Design review of a minibinder against a GP-PDE domain-containing protein

Target sequence: MQIFAHRGSSGTRPENTLPAFAEAVRIGVDGIELDVQLTKDQQVIVMHDETVDRTTDGKGAIIDKTLAEIKKLNAGSWFDERYSSTKVPTLKEVVDLLVARNYRGILGIELKTDKEAYPGIEEKVSALMTSQQWPFTYWYSSFNMDTLERIYALEPQTRIDFIMDKADVPPLVFEKTEIQGIHPNIEWVWANAEEIAAFDLAIRPWTVNKKEDVKRCIDCQVTGIFTDFPEMAMDIKRSYRGKK

Starting binder, 93 residues: SKELEKELKKLTVEELNEFVDKLEKEYEELAPYIKDEGKKIIAQSAISVLKSLIEFPLEPNPKGSAAGIVDDVFMSHLNQLLDVLKEGKEEKQ

Backbone model:
Amino acid sequence: MQIFAHRGSSGTRPENTLPAFAEAVRIGVDGIELDVQLTKDQQVIVMHDETVDRTTDGKGAIIDKTLAEIKKLNAGSWFDERYSSTKVPTLKEVVDLLVARNYRGILGIELKTDKEAYPGIEEKVSALMTSQQWPFTYWYSSFNMDTLERIYALEPQTRIDFIMDKADVPPLVFEKTEIQGIHPNIEWVWANAEEIAAFDLAIRPWTVNKKEDVKRCIDCQVTGIFTDFPEMAMDIKRSYRGKK
Amino acid sequence: SKELEKELKKLTVEELNEFVDKLEKEYEELAPYIKDEGKKIIAQSAISVLKSLIEFPLEPNPKGSAAGIVDDVFMSHLNQLLDVLKEGKEEKQ
Repeated sequence: MQIFAHRGSSGTRPENTLPAFAEAVRIGVDGIELDVQLTKDQQVIVMHDETVDRTTDGKGAIIDKTLAEIKKLNAGSWFDERYSSTKVPTLKEVVDLLVARNYRGILGIELKTDKEAYPGIEEKVSALMTSQQWPFTYWYSSFNMDTLERIYALEPQTRIDFIMDKADVPPLVFEKTEIQGIHPNIEWVWANAEEIAAFDLAIRPWTVNKKEDVKRCIDCQVTGIFTDFPEMAMDIKRSYRGKK
Repeated sequence: SKELEKELKKLTVEELNEFVDKLEKEYEELAPYIKDEGKKIIAQSAISVLKSLIEFPLEPNPKGSAAGIVDDVFMSHLNQLLDVLKEGKEEKQ
């Protein structure tokens, strides 16, 4: 079972920031997940929400701000004052950090286009990710099927996964051979526990933060998990043998 | 074997951090004169990587020495930043 650091080691560092990603690399996770958004001036930044209000000292929508305005924000003190110098990263800052730290796992890149369309985000993200060879592998994920189709057209050799926030898998997911995996809510896994091992898709639920839920996911034979606590989850992966 | 690399390796971690902070301040002063957005993105990324390597070194650094941090990876990002700063000074005139 693969362990993905959800927005980095976000239970111990501010989510979607360089400290959270550096900690995930130190832990030796199988994968790192992050969320990308597009600024007013067409720069790709890493943040989960469409507004800056929850994870910074600022207010308002990302799409209404330039990168220069975003870079003035404190992205760490909301979590802990130790991170008061932490800023919102660009996708380039994250990938350069991962190279510098010799990260060789998986980078899952979520395109946040289900609320804001962000025209041009697929081209901007793909242009960066195809600009060089990386020592790590990467894939794309989204709640928005149109986004997945657009970025697959740009990178037909790159994996795409569909993210679900509802109970049922859309029938279209099974019809599209280019979709190799799903990221369901954990409750969908519990509802389908006996069928998981026979699924013809990679299954990686979110968000798996409790020790007992990590063990249960191993028993269900999911492909991987997204967790805010990757060190705890890695420790269980190493010690837990599962049920027969 | 660069002369700057040798000088930086003589520093403490605190002195190395002060050196990078000074370069960041210089970048912030020059940024309005840099027309190429790609160069600004490169400089921002280099600064972020350098700070991360100082704050969270790749290997244990019990001596608190810059020699345990300043390597080929560190110098690669530093040189990218210095190149952008040099071009920014030329554009400012």

The site was a largely helical surface of the target, where charged K92, E93, D96 and R101 lay among nonpolar L97 and A100. The starting binder met it mainly with helix 3. Binder I41 rested against target Q43 and K92, S45 and S48 hydrogen-bonded to target D96 and E93 respectively, and V49 lay against D96. Binder S52, together with loop residues F56 and L58, engaged target R101, while V73 on helix 4 covered target A100. All structures and binding effects described here, however believable, were computed rather than measured.

Candidate 1. The swap H77L was expected to give a much stronger binder than the start. This helix 4 position only grazed target A100, whether as histidine or leucine. The new contacts appeared elsewhere, with binder V49 meeting target L97 and binder F56 meeting target P19. Leucine may have helped the binder settle against these nonpolar residues, but its own contacts did not explain the gain. This design became the current lead.

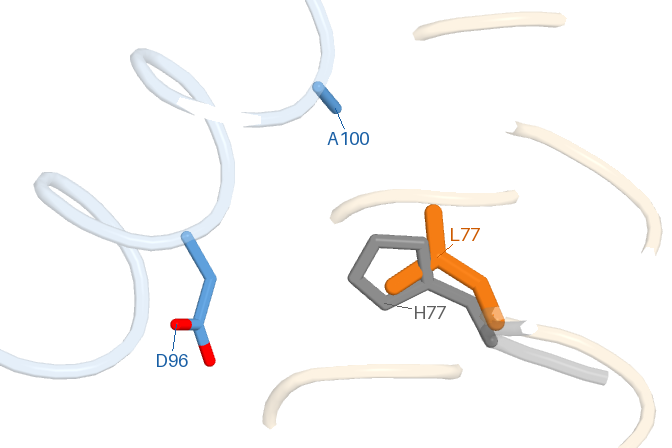
H77L near target D96 and A100, with the old side chain in gray, the new one in orange and target residues in blue. Throughout, dashed lines are the polar contacts of just the one model drawn; only those that persist from model to model count as bonds in the text.

Candidate 2. With I42E and F56Y, predicted affinity was higher than the current lead's. Position 42 on helix 3 had no lasting hold on the target before or after. In the loop, tyrosine kept phenylalanine's contact with target P19 and its backbone hydrogen bond to R101, and also reached Y83. Binder L53 came to rest against target R101 as well. An aromatic ring with a polar tip plausibly suited this partly exposed spot, although the swaps were not tested separately. Both were carried forward.

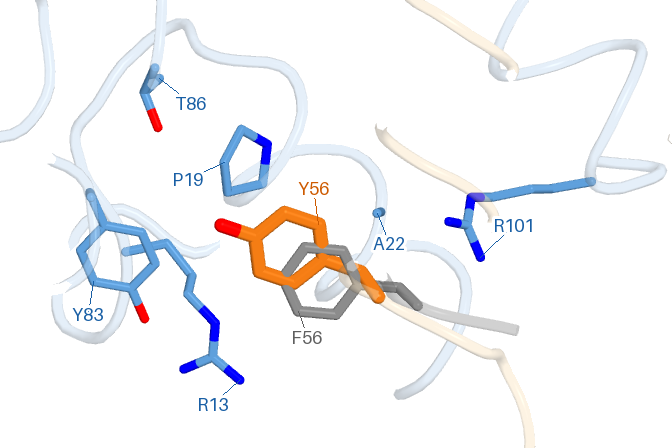
F56Y with target P19, A22, Y83, T86 and R101.

Candidate 3. S45N with L58F scored far below the current lead. The complex could not be modelled reliably, so the new contacts were unknown. Binder S45 had fitted against target E93 while hydrogen-bonding to D96, and L58 had lain against target R26 and R101. Both replacements were bulkier, and either may have crowded its site.

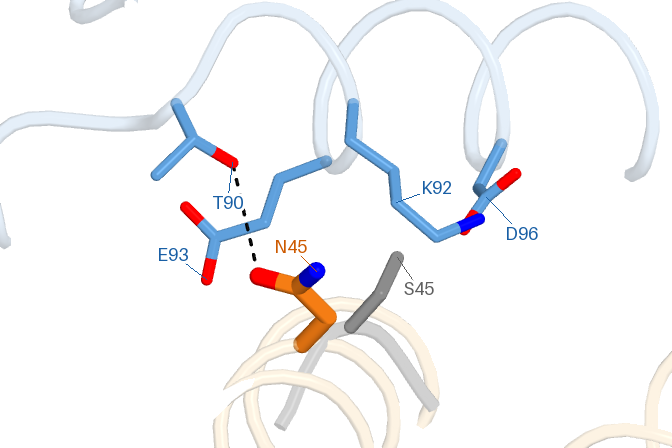
S45N beside target T90, K92, E93 and D96.

Candidate 4. Q44F, on helix 3, was expected to hurt binding greatly. Glutamine had only brushed target L67, K71 and E93, whereas phenylalanine pressed against K71 and E93. Closer contact was therefore no benefit here, perhaps because the ring screened charged groups from water without offering them a polar partner.

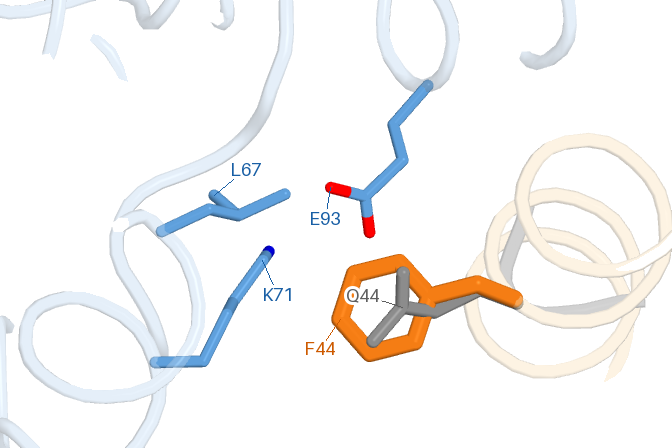
Q44F with target L67, K71 and E93.

Candidate 5. The modelled interaction got much weaker with L53I and L77Q. Leucine 53 on helix 3 had leaned on target R101, which isoleucine, branching nearer the backbone, scarcely reached. Glutamine at 77 lost even leucine's slight touch on target A100. Reduced nonpolar contact at either position could have been responsible.

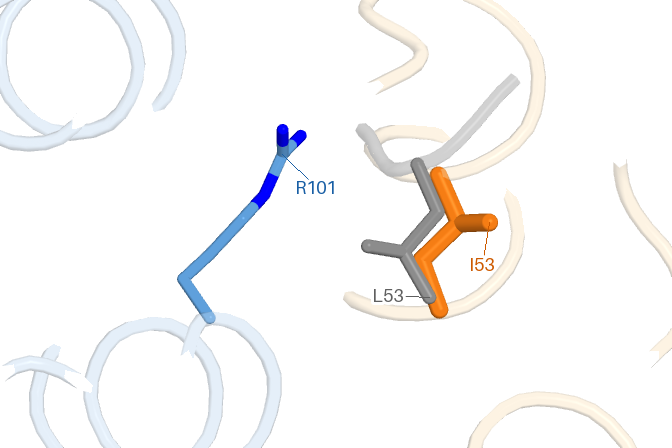
L53I next to target R101.

Candidate 6. Combining S45D and Y56A left predicted affinity far lower. Aspartate formed a salt bridge with target K92, but sat near the negative charge of D96, serine's former hydrogen-bond partner. Alanine kept none of tyrosine's contacts with target P19, Y83 and R101. The binder also moved, losing the contact of its I41 with target K92 and the hydrogen bonds of its S52 to target R101. Charge repulsion and the missing ring were both plausible causes.

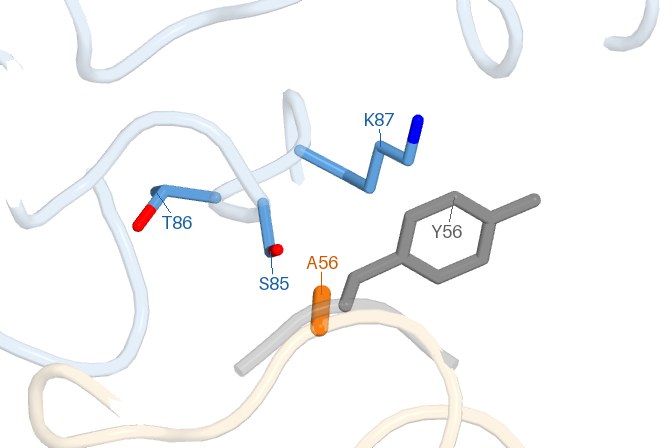
Y56A near target S85, T86 and K87, with the old binder laid onto the new pose.

Candidate 7. L53I, Y56W and P57T together were expected to make a much weaker binder. No dependable binding arrangement emerged. Binder L53 and Y56 had both engaged target R101, with P57 at its fringe. Tryptophan may have been too large for tyrosine's place by target P19 and Y83, and removing proline may have loosened the loop. L53I had also appeared in candidate 5, so no single swap could be blamed.

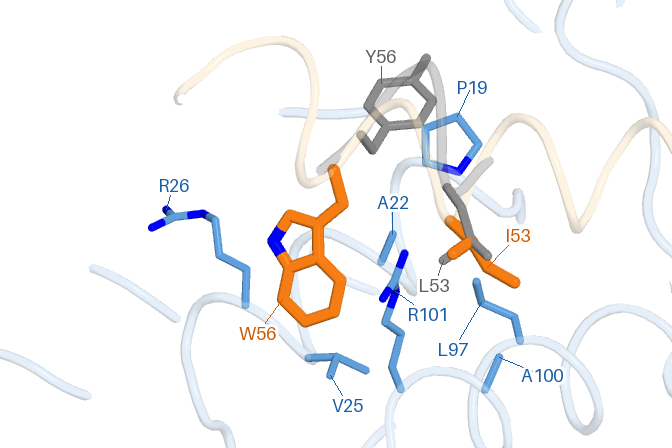
Y56W and L53I among target P19, A22, L97, A100 and R101.

Candidate 8. The pair Y56K and L77K scored well below the current lead, by a large margin. The binder's placement was too uncertain to read contacts from. Flexible, charged lysines had replaced the ring lying on target P19 and Y83 and the leucine near target A100. At 56, the positive charge may also have been unwelcome near target R101.

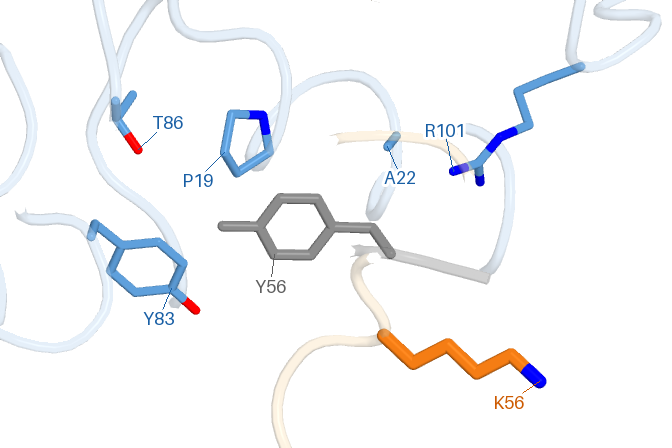
Y56K with target P19, Y83, T86 and R101.

Candidate 9. Three swaps on helix 3, S45R, V49N and S52W, were expected to hurt badly. The model found no convincing way to dock this design. The original small residues had fitted closely, S45 against target E93 and D96, V49 against D96 and L97, and S52 hydrogen-bonded to R101. Arginine could in principle pair with the acids, but this face of the helix probably lacked room for it or for tryptophan.

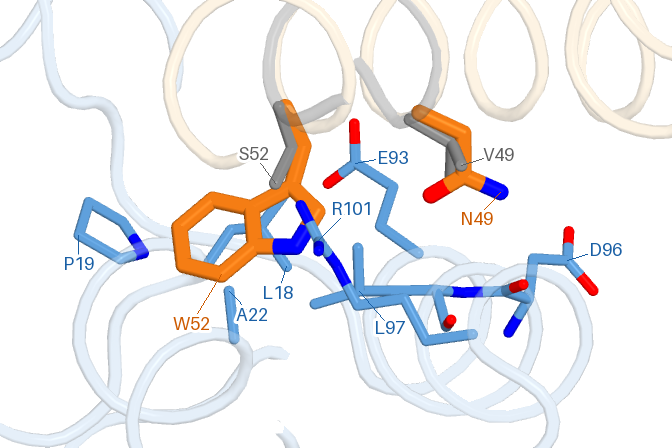
S52W and V49N near target L18, P19, D96, L97 and R101, with the variant laid onto the earlier design's pose.

Candidate 10. Predicted affinity was much lower with Y56K and V73T. Threonine, similar in shape to valine, stayed against target A100. Lysine retained none of tyrosine's contacts, and the binder changed position on the target. Losing the ring seemed the likelier cause, though it was not isolated.

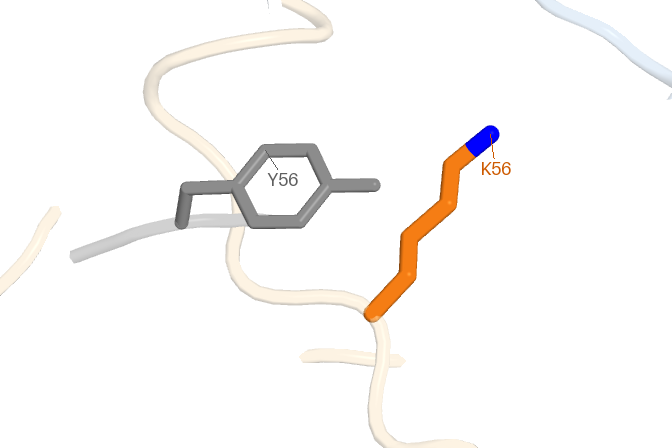
Y56K, with the old binder laid onto the new pose and no target residue near enough to draw.

Candidate 11. V49K and L58D made the modelled interaction far weaker. No trustworthy complex was obtained. Binder V49 had sat against target D96 and L97, where a long, charged lysine may not have fitted. Aspartate at 58 might have complemented target R26 and R101 in charge, but lacked the nonpolar surface that leucine had laid against them.

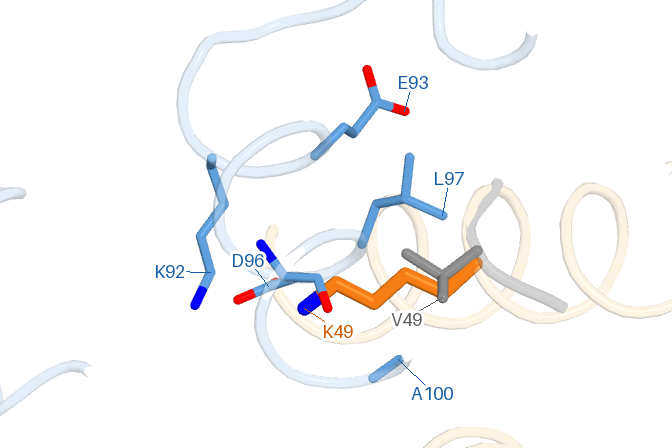
V49K by target E93, D96, L97 and A100, with the variant laid onto the earlier design's pose.

Candidate 12. With L58K, V73N and L85I, the design scored above the current lead. Lysine 58 gave up leucine's contact with target R26, stayed against R101 and added a hydrogen bond to the backbone of A100. Asparagine 73 still covered target A100, and now hydrogen-bonded to its backbone and to N102. Position 85 on helix 4 remained away from the interface, and binder S52 lost its hydrogen bonds to target R101. Backbone carbonyls at a helix end often lack partners, so the new donors plausibly suited this spot, though no swap could be credited alone. All three entered the current lead.

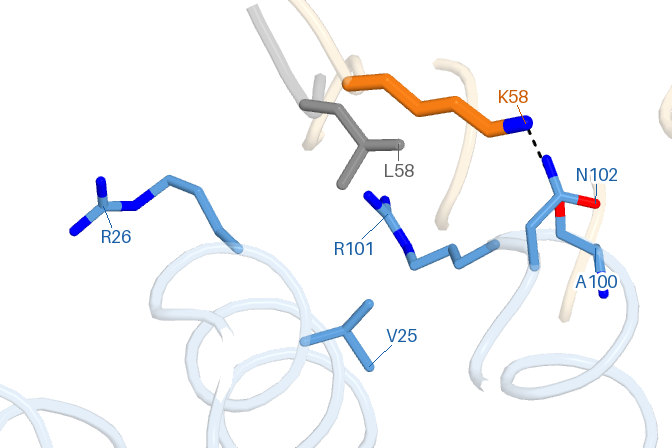
L58K with target R26, A100, R101 and N102.

Candidate 13. Q44S, P57N and K58R were expected to weaken binding sharply. Serine 44 kept only a faint touch on target E93, while the new residues at 57 and 58 both lost contact with the target. Binder Y56 traded target P19 and its backbone bond to R101 for contact with A22 and a hydrogen bond to E23. Binder S52 gained target L18, but binder I41 left target K92. The loop had apparently rearranged, perhaps for want of its proline, and keeping a positive charge at 58 was not enough.

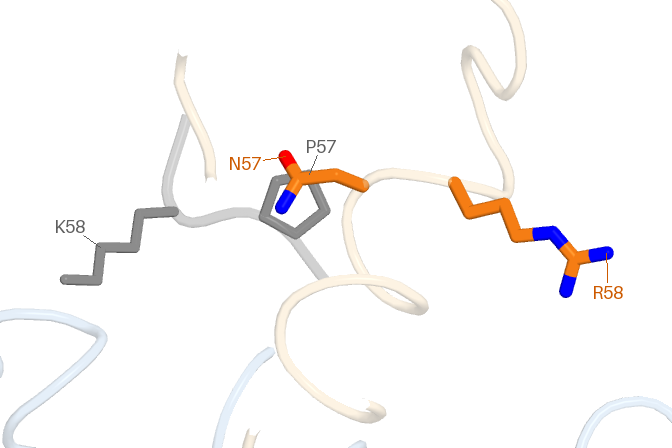
K58R and P57N, with the old binder laid onto the new pose and no target residue within drawing range.

Candidate 14. S45D on its own scored far below the current lead. Aspartate made a salt bridge with target K92 and a hydrogen bond to the backbone of E93, but replaced serine's bond to D96 with a close approach of two negative charges. Binder S52 picked up target L18, while binder I41 lost target K92 and binder K58 lost target A100 and R101. Repulsion from D96 probably outweighed the salt bridge and disturbed the wider interface.

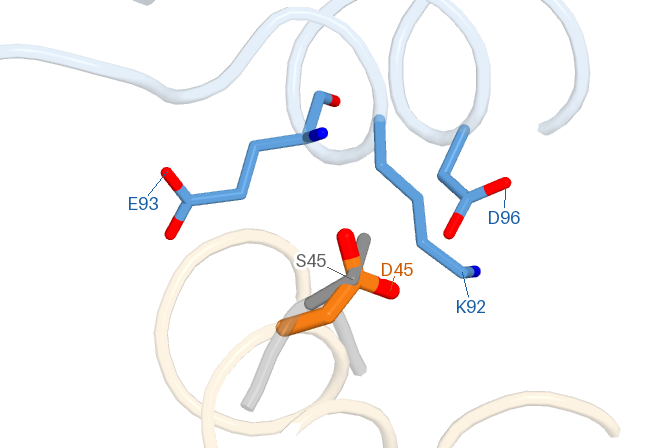
S45D with target K92, E93 and D96.

Candidate 15. When S45D was joined by K58V, predicted affinity was far lower than the current lead's. Aspartate lay against target K92 and close to the charges of both E93 and D96. Valine touched target R101 but could not supply lysine's hydrogen bond to A100. Binder S52 gained contact with target L18 and a backbone bond to R101, while binder I41 lost target K92 and binder N73 lost its bond to target N102. The result again suggested that an acid was unsuited to position 45.

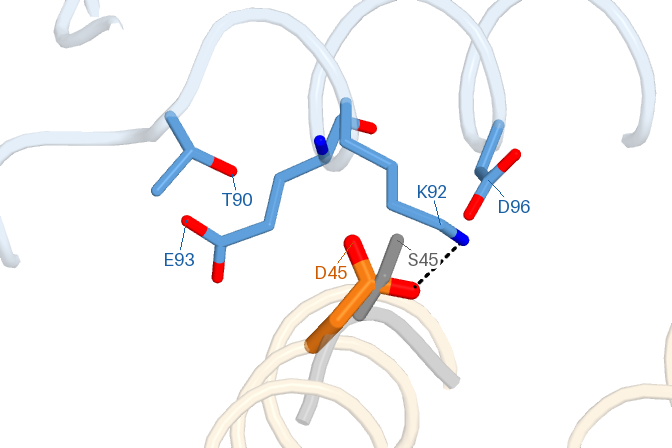
S45D amid target T90, K92, E93 and D96.

Candidate 16. L53K, N73D and L77A were expected to produce a far weaker binder. The modelled placement was unreliable, leaving only the old contacts as a guide. Binder L53 had lain against target A100 and R101, where lysine would bring a potentially repulsive charge. Aspartate at 73 could not donate a side-chain hydrogen bond to the backbone of target A100, and alanine shortened the side chain at 77. Any of these may have contributed.

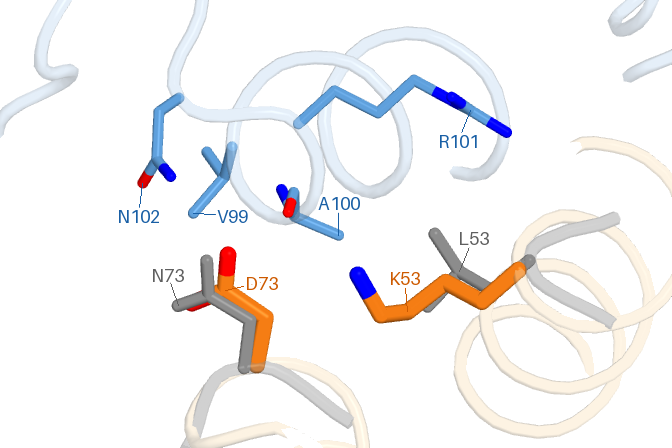
N73D and L53K near target V99, A100, R101 and N102, with the variant laid onto the earlier design's pose.

The best design overall was candidate 12, which carried I42E, F56Y, L58K, V73N, H77L and L85I. Its interface was modelled with confidence, and its predicted affinity was much higher than that of the start.

Final binder: SKELEKELKKLTVEELNEFVDKLEKEYEELAPYIKDEGKKIEAQSAISVLKSLIEYPKEPNPKGSAAGIVDDNFMSLLNQLLDVIKEGKEEKQ

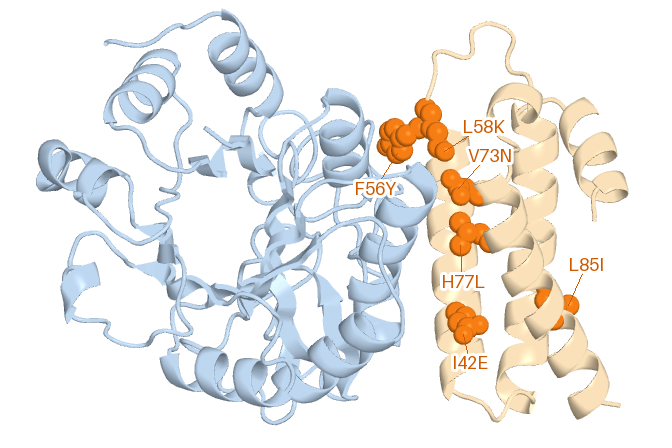
The whole final complex, with the target in pale blue, the binder in pale orange and side chains that differ from the start as orange spheres.

On helix 3, the predictions favored small residues facing the target's acidic patch: serines at 45 and 48 to hydrogen-bond with target D96 and E93, and valine at 49 against L97. Nonpolar I41 and L53 flanked them, meeting target K92 and A100/R101 respectively, although binder I41 and S48 were never varied. Beyond that helix, the predictions favored tyrosine at 56 against target P19 and Y83, the hydrogen-bond donors K58 and N73 around target A100 and N102, and leucine at 77.

The clearest things to avoid, each predicted to hurt as a single swap, were aspartate at 45 and phenylalanine at 44. Designs that enlarged binder residues 45, 49 or 52, replaced Y56 or P57, or gave up the leucines at 53 or 77 also scored far below the current lead, but those swaps always came in combination, so their separate costs remained uncertain.